Side-chain changes in a nanobody against a DNA methyltransferase domain

The target is the DNA binding domain of 6-O-methylguanine DNA methyltransferase from Actinomycetes.

Target sequence: MGDHRRVRDVAEDYVEAVLDLVAQIPPGRASTYGVIAEAARERTGRGSARTVGRVMALYGSDVPWWRVVTASGAAAERVAGRALEALRAEGVPLTAHDPPRVDLREAGWEPGEETEPAQM

Starting nanobody, numbered sequentially along the chain: QVQLQESGGGLVQAGGSLRLSCTTSGRTSSIYPVSWFRQAPGEEREFVGAIIRSSGSTYYADSVKGRFTISRDNAKNTFYLQMNSLKTEDTAVYYCAALVREPIGGMFVPDVYWGQGTQVTVSS

In silico complex, binder last:
Amino acid sequence: MGDHRRVRDVAEDYVEAVLDLVAQIPPGRASTYGVIAEAARERTGRGSARTVGRVMALYGSDVPWWRVVTASGAAAERVAGRALEALRAEGVPLTAHDPPRVDLREAGWEPGEETEPAQM
Amino acid sequence: QVQLQESGGGLVQAGGSLRLSCTTSGRTSSIYPVSWFRQAPGEEREFVGAIIRSSGSTYYADSVKGRFTISRDNAKNTFYLQMNSLKTEDTAVYYCAALVREPIGGMFVPDVYWGQGTQVTVSS
Repeated sequence: MGDHRRVRDVAEDYVEAVLDLVAQIPPGRASTYGVIAEAARERTGRGSARTVGRVMALYGSDVPWWRVVTASGAAAERVAGRALEALRAEGVPLTAHDPPRVDLREAGWEPGEETEPAQM
Repeated sequence: QVQLQESGGGLVQAGGSLRLSCTTSGRTSSIYPVSWFRQAPGEEREFVGAIIRSSGSTYYADSVKGRFTISRDNAKNTFYLQMNSLKTEDTAVYYCAALVREPIGGMFVPDVYWGQGTQVTVSS
């Protein structure tokens, strides 16, 4: 007998996993669709950068979606202006590209990473 | 929808201390972090530090770490920038900024509000 609740729970668990991971990105940091996808796959057994993007587009209104960028640091085209303005206001370093990109070497964040190291 | 007002700027000797205030009003429950920036004449606005309103966690630009501290008083809707061991290089107009999530078309979109700034001058 198939467990319809289990199938729906897995799908709902994936959406919840993605949104929970995005919600954990600290202000002043940014992550990527690929990093979030890998972490969601570790929790749920499924996911890709494309499916993270779809979850964000459909369900991401209540999480800090502007902190998720491409592997090259680019904000999503549809919302790039507002996303970059928000990232800049949070102190995220941006490159001199046109349009600007997040400097992921300085600001990149992965789930499980601890917060800022102790002050010098 | 959110108003920010800085205060506490002034003239101070190098090595001295100064505390700036940022008082927020309006829809303050929508504020995500509050940040401090500064701008010296002829330079771009530079990030100084930020405080996450919900957790109280703070982070700073390298140039001010160990000298500047951000804190808050939630009852007063006020954020503080404590500046110690001031240097002439810290001379600038200081701004607070708030990231606010605004509802647009059924989704919250971030928007940034700025105060008008307060001058800090550090003399040698």

All structures and binding effects here are model predictions, not experimental findings.

Step 1. Do S35G and L99R hurt the nanobody's binding?

Result: Yes, predicted binding falls sharply. In the starting design, binder Ser35 in CDR1 hydrogen-bonds to the backbone of target Ala89, and Leu99 in CDR3 rests against target Trp66, Ala86 and Glu90. The variant cannot be placed reliably. Glycine removes the hydroxyl and arginine brings charge to a partly nonpolar site, so either could be responsible. The starting design remains the current lead.

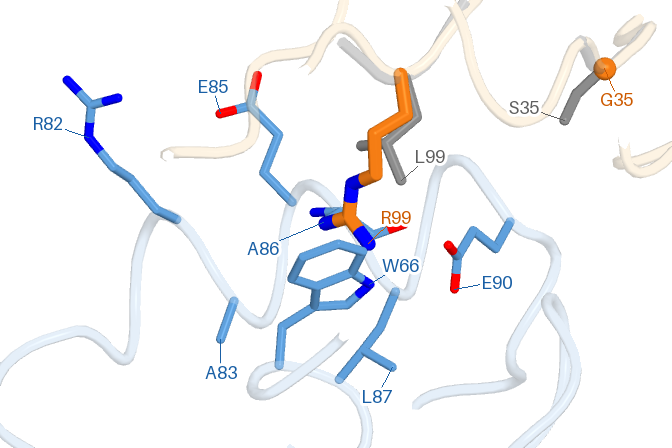
L99R and S35G laid onto the earlier pose, with old side chains gray, new ones orange and target residues, including Trp66, Ala86 and Glu90, blue. Dashes in these pictures mark polar contacts in a single prediction; the text follows the consensus of the predictions, so the two can differ.

Step 2. Should we expect S35D with L99F to leave binding intact, or change it?

Result: Change it, much for the worse in the prediction, with no dependable pose. Aspartate would put negative charge near target Glu90, and phenylalanine, though hydrophobic, may be too broad for leucine's place.

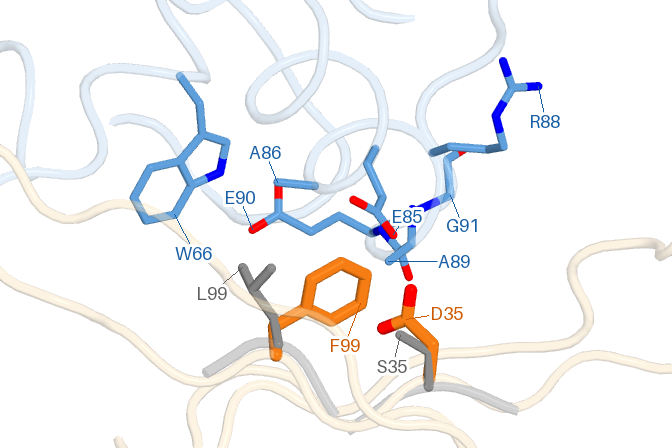
L99F and S35D laid onto the earlier pose, near target Trp66, Ala89 and Glu90.

Step 3. Do S35I and L99K impair binding?

Result: Yes, predicted binding is impaired, and the pose is uncertain. Isoleucine cannot make serine's hydrogen bond to target Ala89. Lysine might seem a partner for target Glu90, but any such attraction apparently fails to cover the losses.

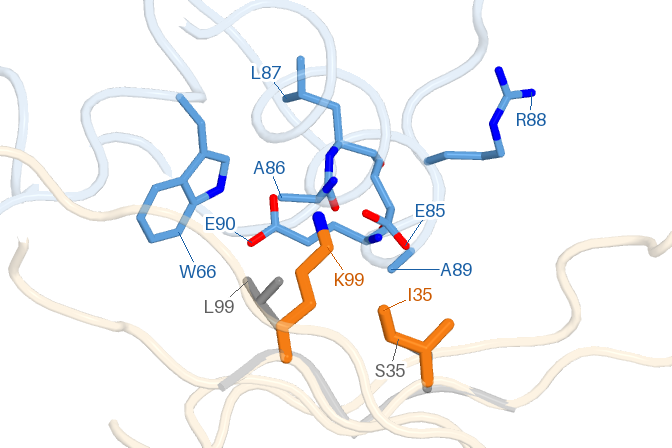
L99K and S35I laid onto the earlier pose, near target Trp66, Ala89 and Glu90.

Step 4. Evaluate Y59H with I104L: better binder, worse binder, or equivalent?

Result: A far worse binder, as modelled. Binder Tyr59 in CDR2 lies against target Gly28 and Glu90 and hydrogen-bonds to the Glu90 backbone, whereas Ile104 in CDR3 only grazes target Arg82. No reliable pose emerges, but the shorter histidine is the likelier cause, since its position has more to lose.

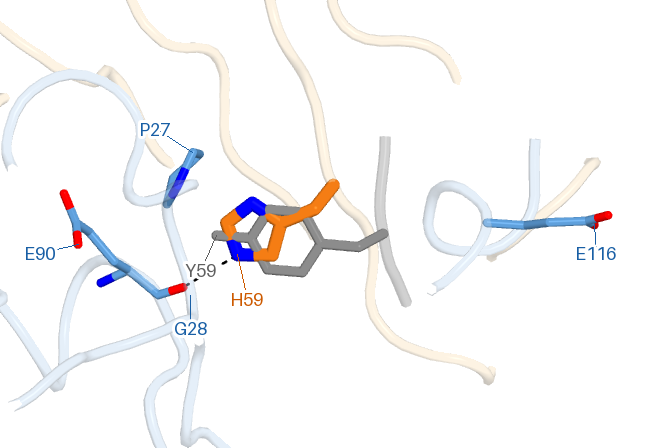
Y59H beside target Pro27, Gly28 and Glu90.

Step 5. What verdict would you give T58A with F108L?

Result: Favourable; predicted binding goes up. Binder position 58 in CDR2 has no lasting target contact before or after. In CDR3, Leu108 touches target Asp62 and makes a backbone hydrogen bond to Trp65, just as phenylalanine does, while binder Tyr32 loses contact with target Trp66. These contacts do not explain the gain. Both changes enter the current lead.

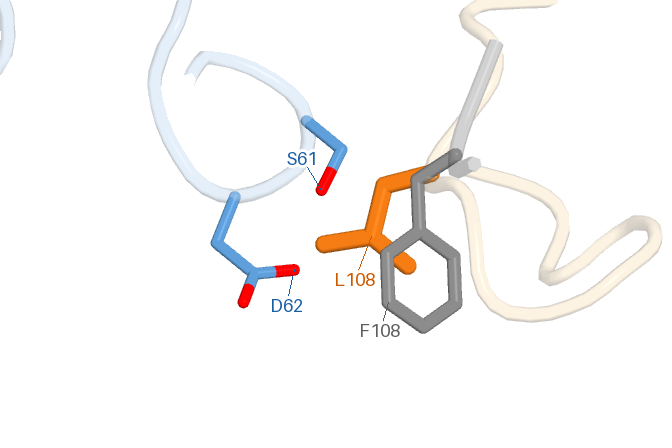
F108L beside target Ser61 and Asp62.

Step 6. Do Y59A and V109I hurt binding?

Result: Yes, severely in the prediction, leaving no trustworthy pose. Alanine lacks the ring that meets target Gly28, Glu90 and Pro117 in the current lead, and the hydroxyl that bonds to Glu90. Binder Val109 in CDR3 only brushes target Arg82, so losing tyrosine probably matters more.

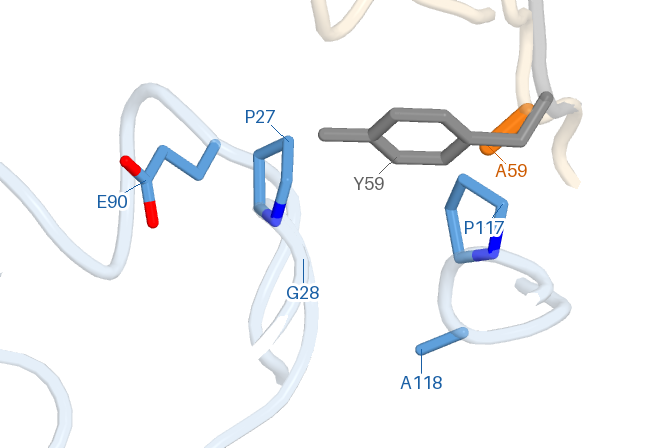
Y59A laid onto the earlier pose, near target Gly28, Glu90 and Pro117.

Step 7. Should we expect L108F with P110W to preserve binding, or change it?

Result: Change it, and the prediction is far worse. Binder Pro110 in CDR3 nestles against target Trp65, Trp66 and Ala86, with a backbone hydrogen bond to Arg82. The variant has no settled pose. Phe108 merely restores the starting residue, which suggests that trading rigid proline for bulky tryptophan disturbs the loop in this particular sequence.

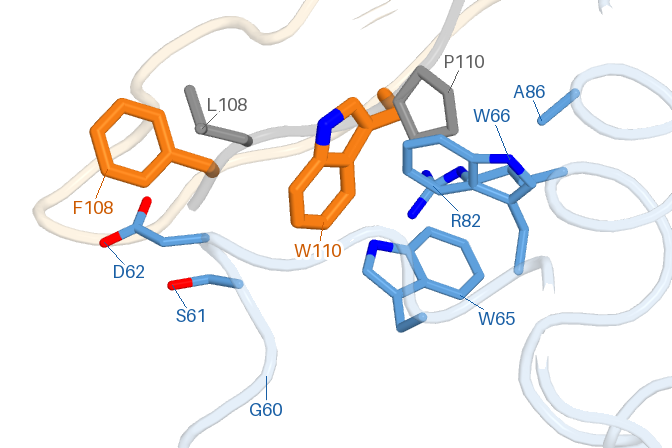
P110W and L108F near target Asp62, Trp65, Trp66 and Arg82.

Step 8. Do Y59H and M107L impair binding?

Result: Yes, computed binding is greatly impaired, with no credible placement. Binder Met107 in CDR3 contacts target Ser61 and Trp65, and branched leucine may fit there differently. Histidine at 59 again accompanies a large loss, plausibly because it cannot reach the backbone of target Glu90.

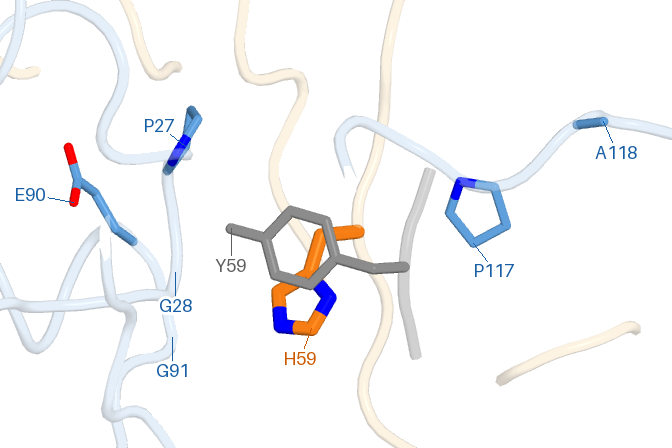
Y59H near target Gly28, Glu90 and Pro117.

Step 9. Evaluate S35V with P110Y: better, worse, or equivalent?

Result: Far worse, by prediction. Valine has no hydroxyl for target Ala89, and tyrosine replaces the compact proline beside target Trp65 and Trp66. Either could explain why no reliable pose is found.

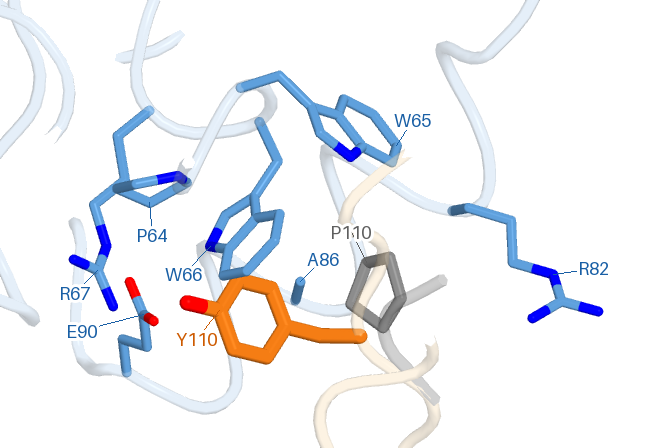
P110Y laid onto the earlier pose, near target Trp65, Trp66 and Ala86.

Step 10. What verdict would you give L99N with P110W?

Result: Unfavourable; predicted binding drops steeply. Binder Leu99 and Pro110 both touch target Trp66 and Ala86. The new pose is uncertain, but making one residue polar and the other much larger may disrupt that shared hydrophobic patch.

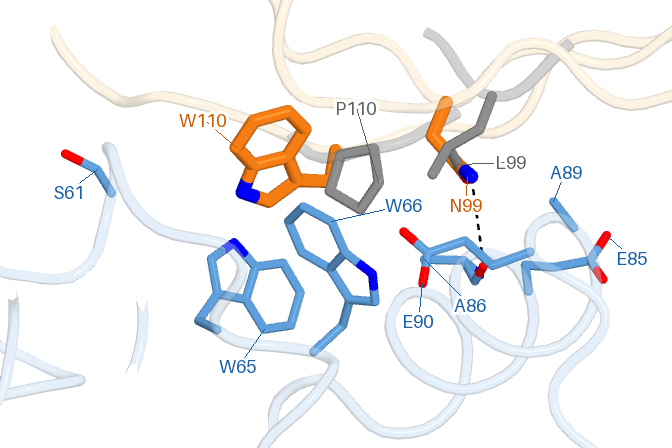
P110W and L99N near target Trp65, Trp66, Ala86 and Glu90.

Step 11. Do L99Y and R101K hurt binding?

Result: Yes, modelled binding suffers badly, and no convincing pose remains. Binder Arg101 in CDR3 leans on target Trp66, and lysine keeps its charge and much of its length. The more drastic change is probably tyrosine, which may crowd leucine's site by target Ala86.

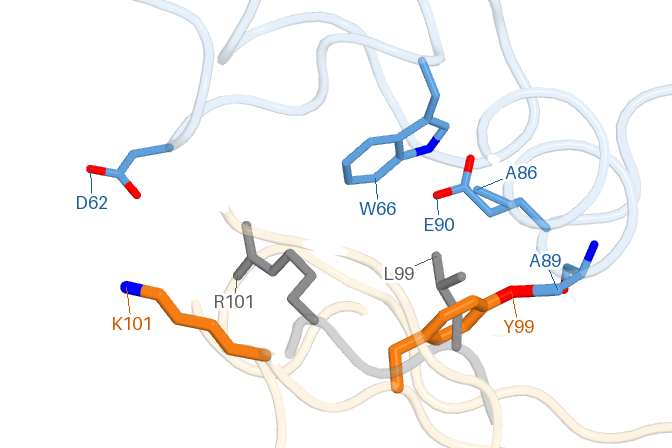
L99Y and R101K near target Asp62, Trp66 and Ala86.

Step 12. Should we expect P33L with D111E to leave binding intact, or change it?

Result: Change it, much for the better in the prediction. Binder Pro33 in CDR1 hardly reaches target Pro27 and Glu90, whereas Leu33 sits against Glu90. In CDR3, Asp111 lies near the like charge of target Glu85, while Glu111, one carbon longer, forms a salt bridge with target Arg82. Elsewhere, binder Tyr32 gains a hydrogen bond to target Arg67, and binder Phe47 and Tyr59 gain contacts with target Glu90 and Pro27, respectively. Closer packing and better charge pairing may both contribute. Both changes join the current lead.

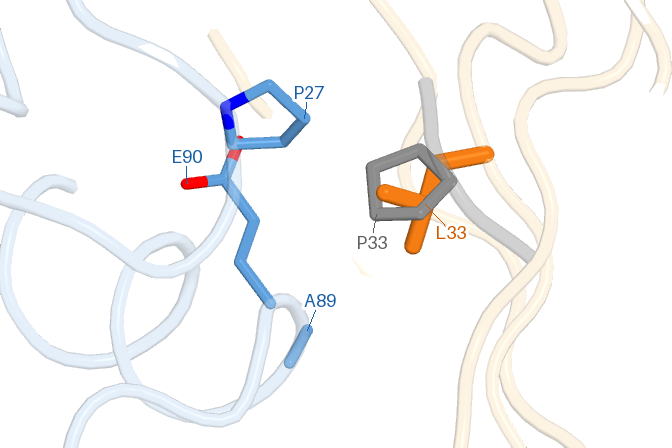
P33L beside target Pro27, Ala89 and Glu90.

Step 13. Do V109Q and V112R impair binding?

Result: Yes, predicted binding is heavily impaired. In the current lead's CDR3, Val109 contacts target Arg82, and Val112 contacts target Glu85 and Ala89. The variant lacks a dependable pose. Despite the nearby charges, small nonpolar side chains may suit this helix surface better than long polar ones.

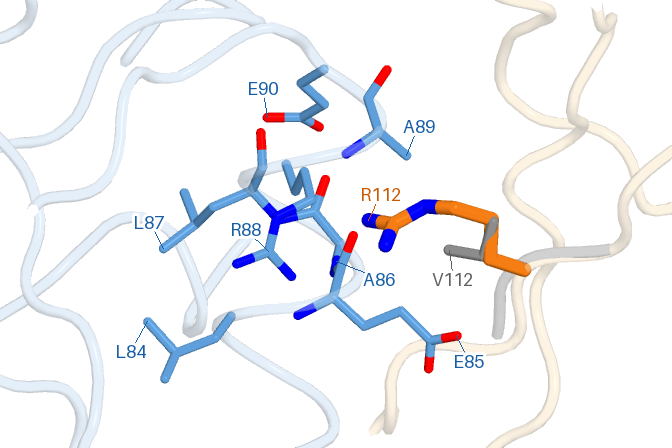
V112R laid onto the earlier pose, near target Glu85, Arg88 and Ala89.

Step 14. Evaluate V109L with P110W: better, worse, or equivalent?

Result: About equivalent, as modelled. Leu109 gives up valine's contact with target Arg82. Trp110 keeps proline's contacts with target Trp65, Trp66 and Arg82, loses Ala86, and adds a hydrogen bond to the Ser61 backbone. The pose shifts: binder Leu99 meets target Trp66, and binder Arg101 leaves that ring for a salt bridge with target Asp62. Binder Gly106 and Met107 lose their respective contacts with target Ser61 and Trp65.

Gains and losses seem to cancel. Tryptophan can therefore fit at 110, and its poor showing earlier probably depends on the surrounding sequence. Neither change is kept.

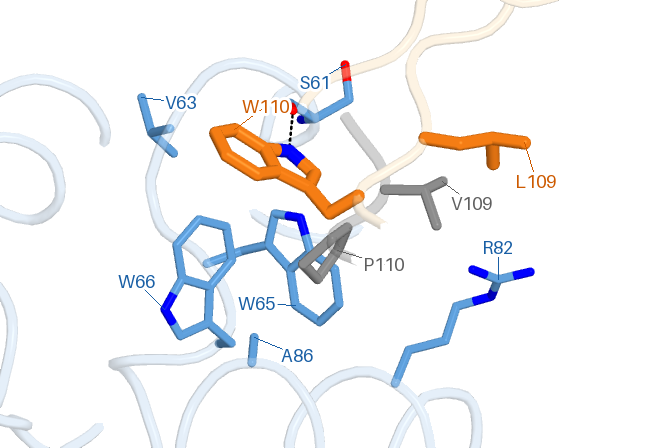
P110W and V109L near target Ser61, Trp65, Trp66 and Arg82.

Step 15. What verdict would you give L99N with E111Y?

Result: Unfavourable; computed binding goes far down. Where Leu99 presses against target Ala86 and Glu90, asparagine only skims Glu90. Tyr111 loses the salt bridge to target Arg82 and finds no steady partner. In the shifted pose, binder Tyr32 trades its bond to target Arg67 for contact with Trp66, and binder Leu33 reaches target Pro27, but binder Phe47 and Tyr59 stop packing against target Glu90. Both changes plausibly contribute.

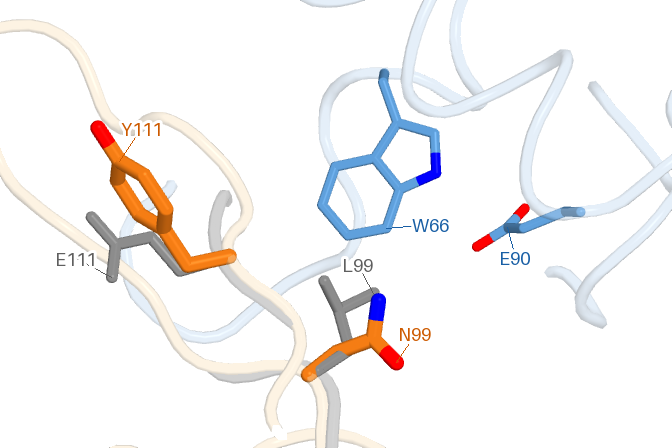
L99N and E111Y, with the old binder laid onto the new pose, near target Trp66 and Glu90.

Step 16. Do Y59L and L108T hurt binding?

Result: Yes, predicted binding weakens. Leu59 retains contact with target Pro27 but loses Gly28 and Glu90, including the hydrogen bond. Thr108 still hydrogen-bonds to target Ser61 and Trp65, yet lacks leucine's packing against Asp62 and Trp66. Binder Gly106 also loses its bond to Ser61. Thinner contact at both sites likely explains the decline.

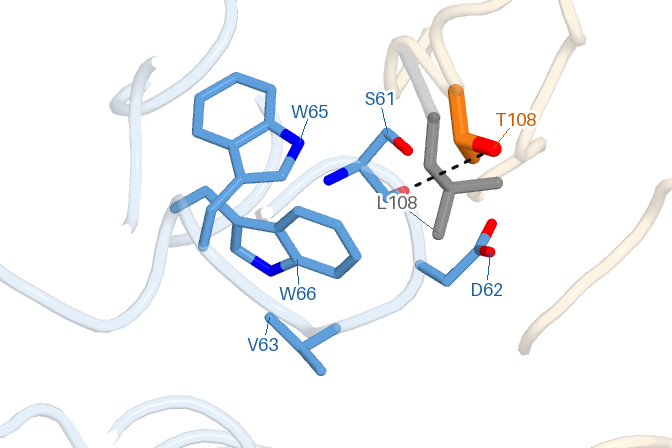
L108T near target Ser61, Asp62, Trp65 and Trp66.

Step 17. Should we expect R101L with G106H to leave binding intact, or change it?

Result: Change it, for the better in the prediction. In CDR3, Leu101 rests on target Trp66 as arginine does, and His106 keeps glycine's backbone hydrogen bond to target Ser61. Leucine may be easier to bury against the ring, but the unchanged contacts do not reveal which change helps. Both are kept.

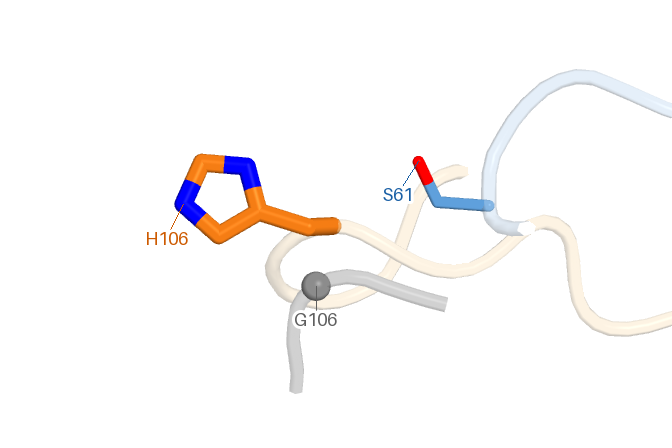
G106H beside target Ser61.

This variant ranks best overall, with predicted binding far better than the start. It carries P33L, T58A, R101L, G106H, F108L and D111E.

Final sequence: QVQLQESGGGLVQAGGSLRLSCTTSGRTSSIYLVSWFRQAPGEEREFVGAIIRSSGSAYYADSVKGRFTISRDNAKNTFYLQMNSLKTEDTAVYYCAALVLEPIGHMLVPEVYWGQGTQVTVSS

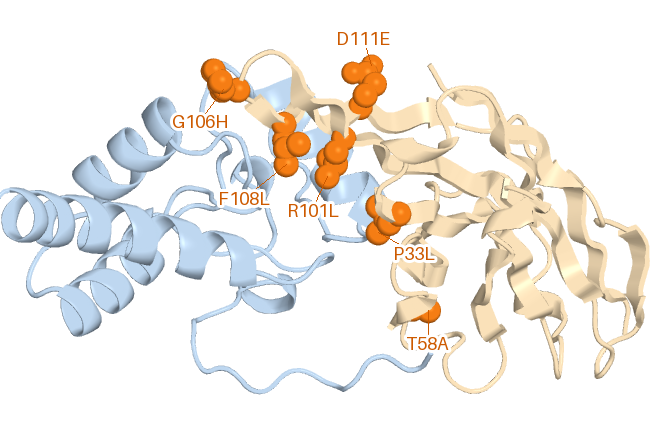
The final complex, with the target pale blue, the binder pale orange and side chains that differ from the start as orange spheres.

What, then, does this target want from a binder? Because the changes come in pairs, preferences at single positions are inferences. Around target Ala86, Ala89 and Glu90, the predictions favour binder Ser35 and Tyr59, whose hydroxyls bond to the target backbone, with leucines at 33 and 99 for packing. Framework Phe37 and Phe47 also touch this patch, though they go untested.

Along target Ser61 to Trp66, the predictions favour backbone hydrogen bonds from binder positions 106 and 108, supported by nonpolar Leu101, Met107, Leu108 and Pro110. Near target Arg82 and Glu85, they favour valines at binder positions 109 and 112, and a glutamate at 111 long enough to reach the arginine.

The predictions argue against replacing binder Ser35 or Tyr59, putting charged, polar or aromatic residues at 99, or placing long polar side chains at 109 and 112 together. An aromatic residue at 110 is risky, tolerated in one setting and never accompanied by a predicted gain.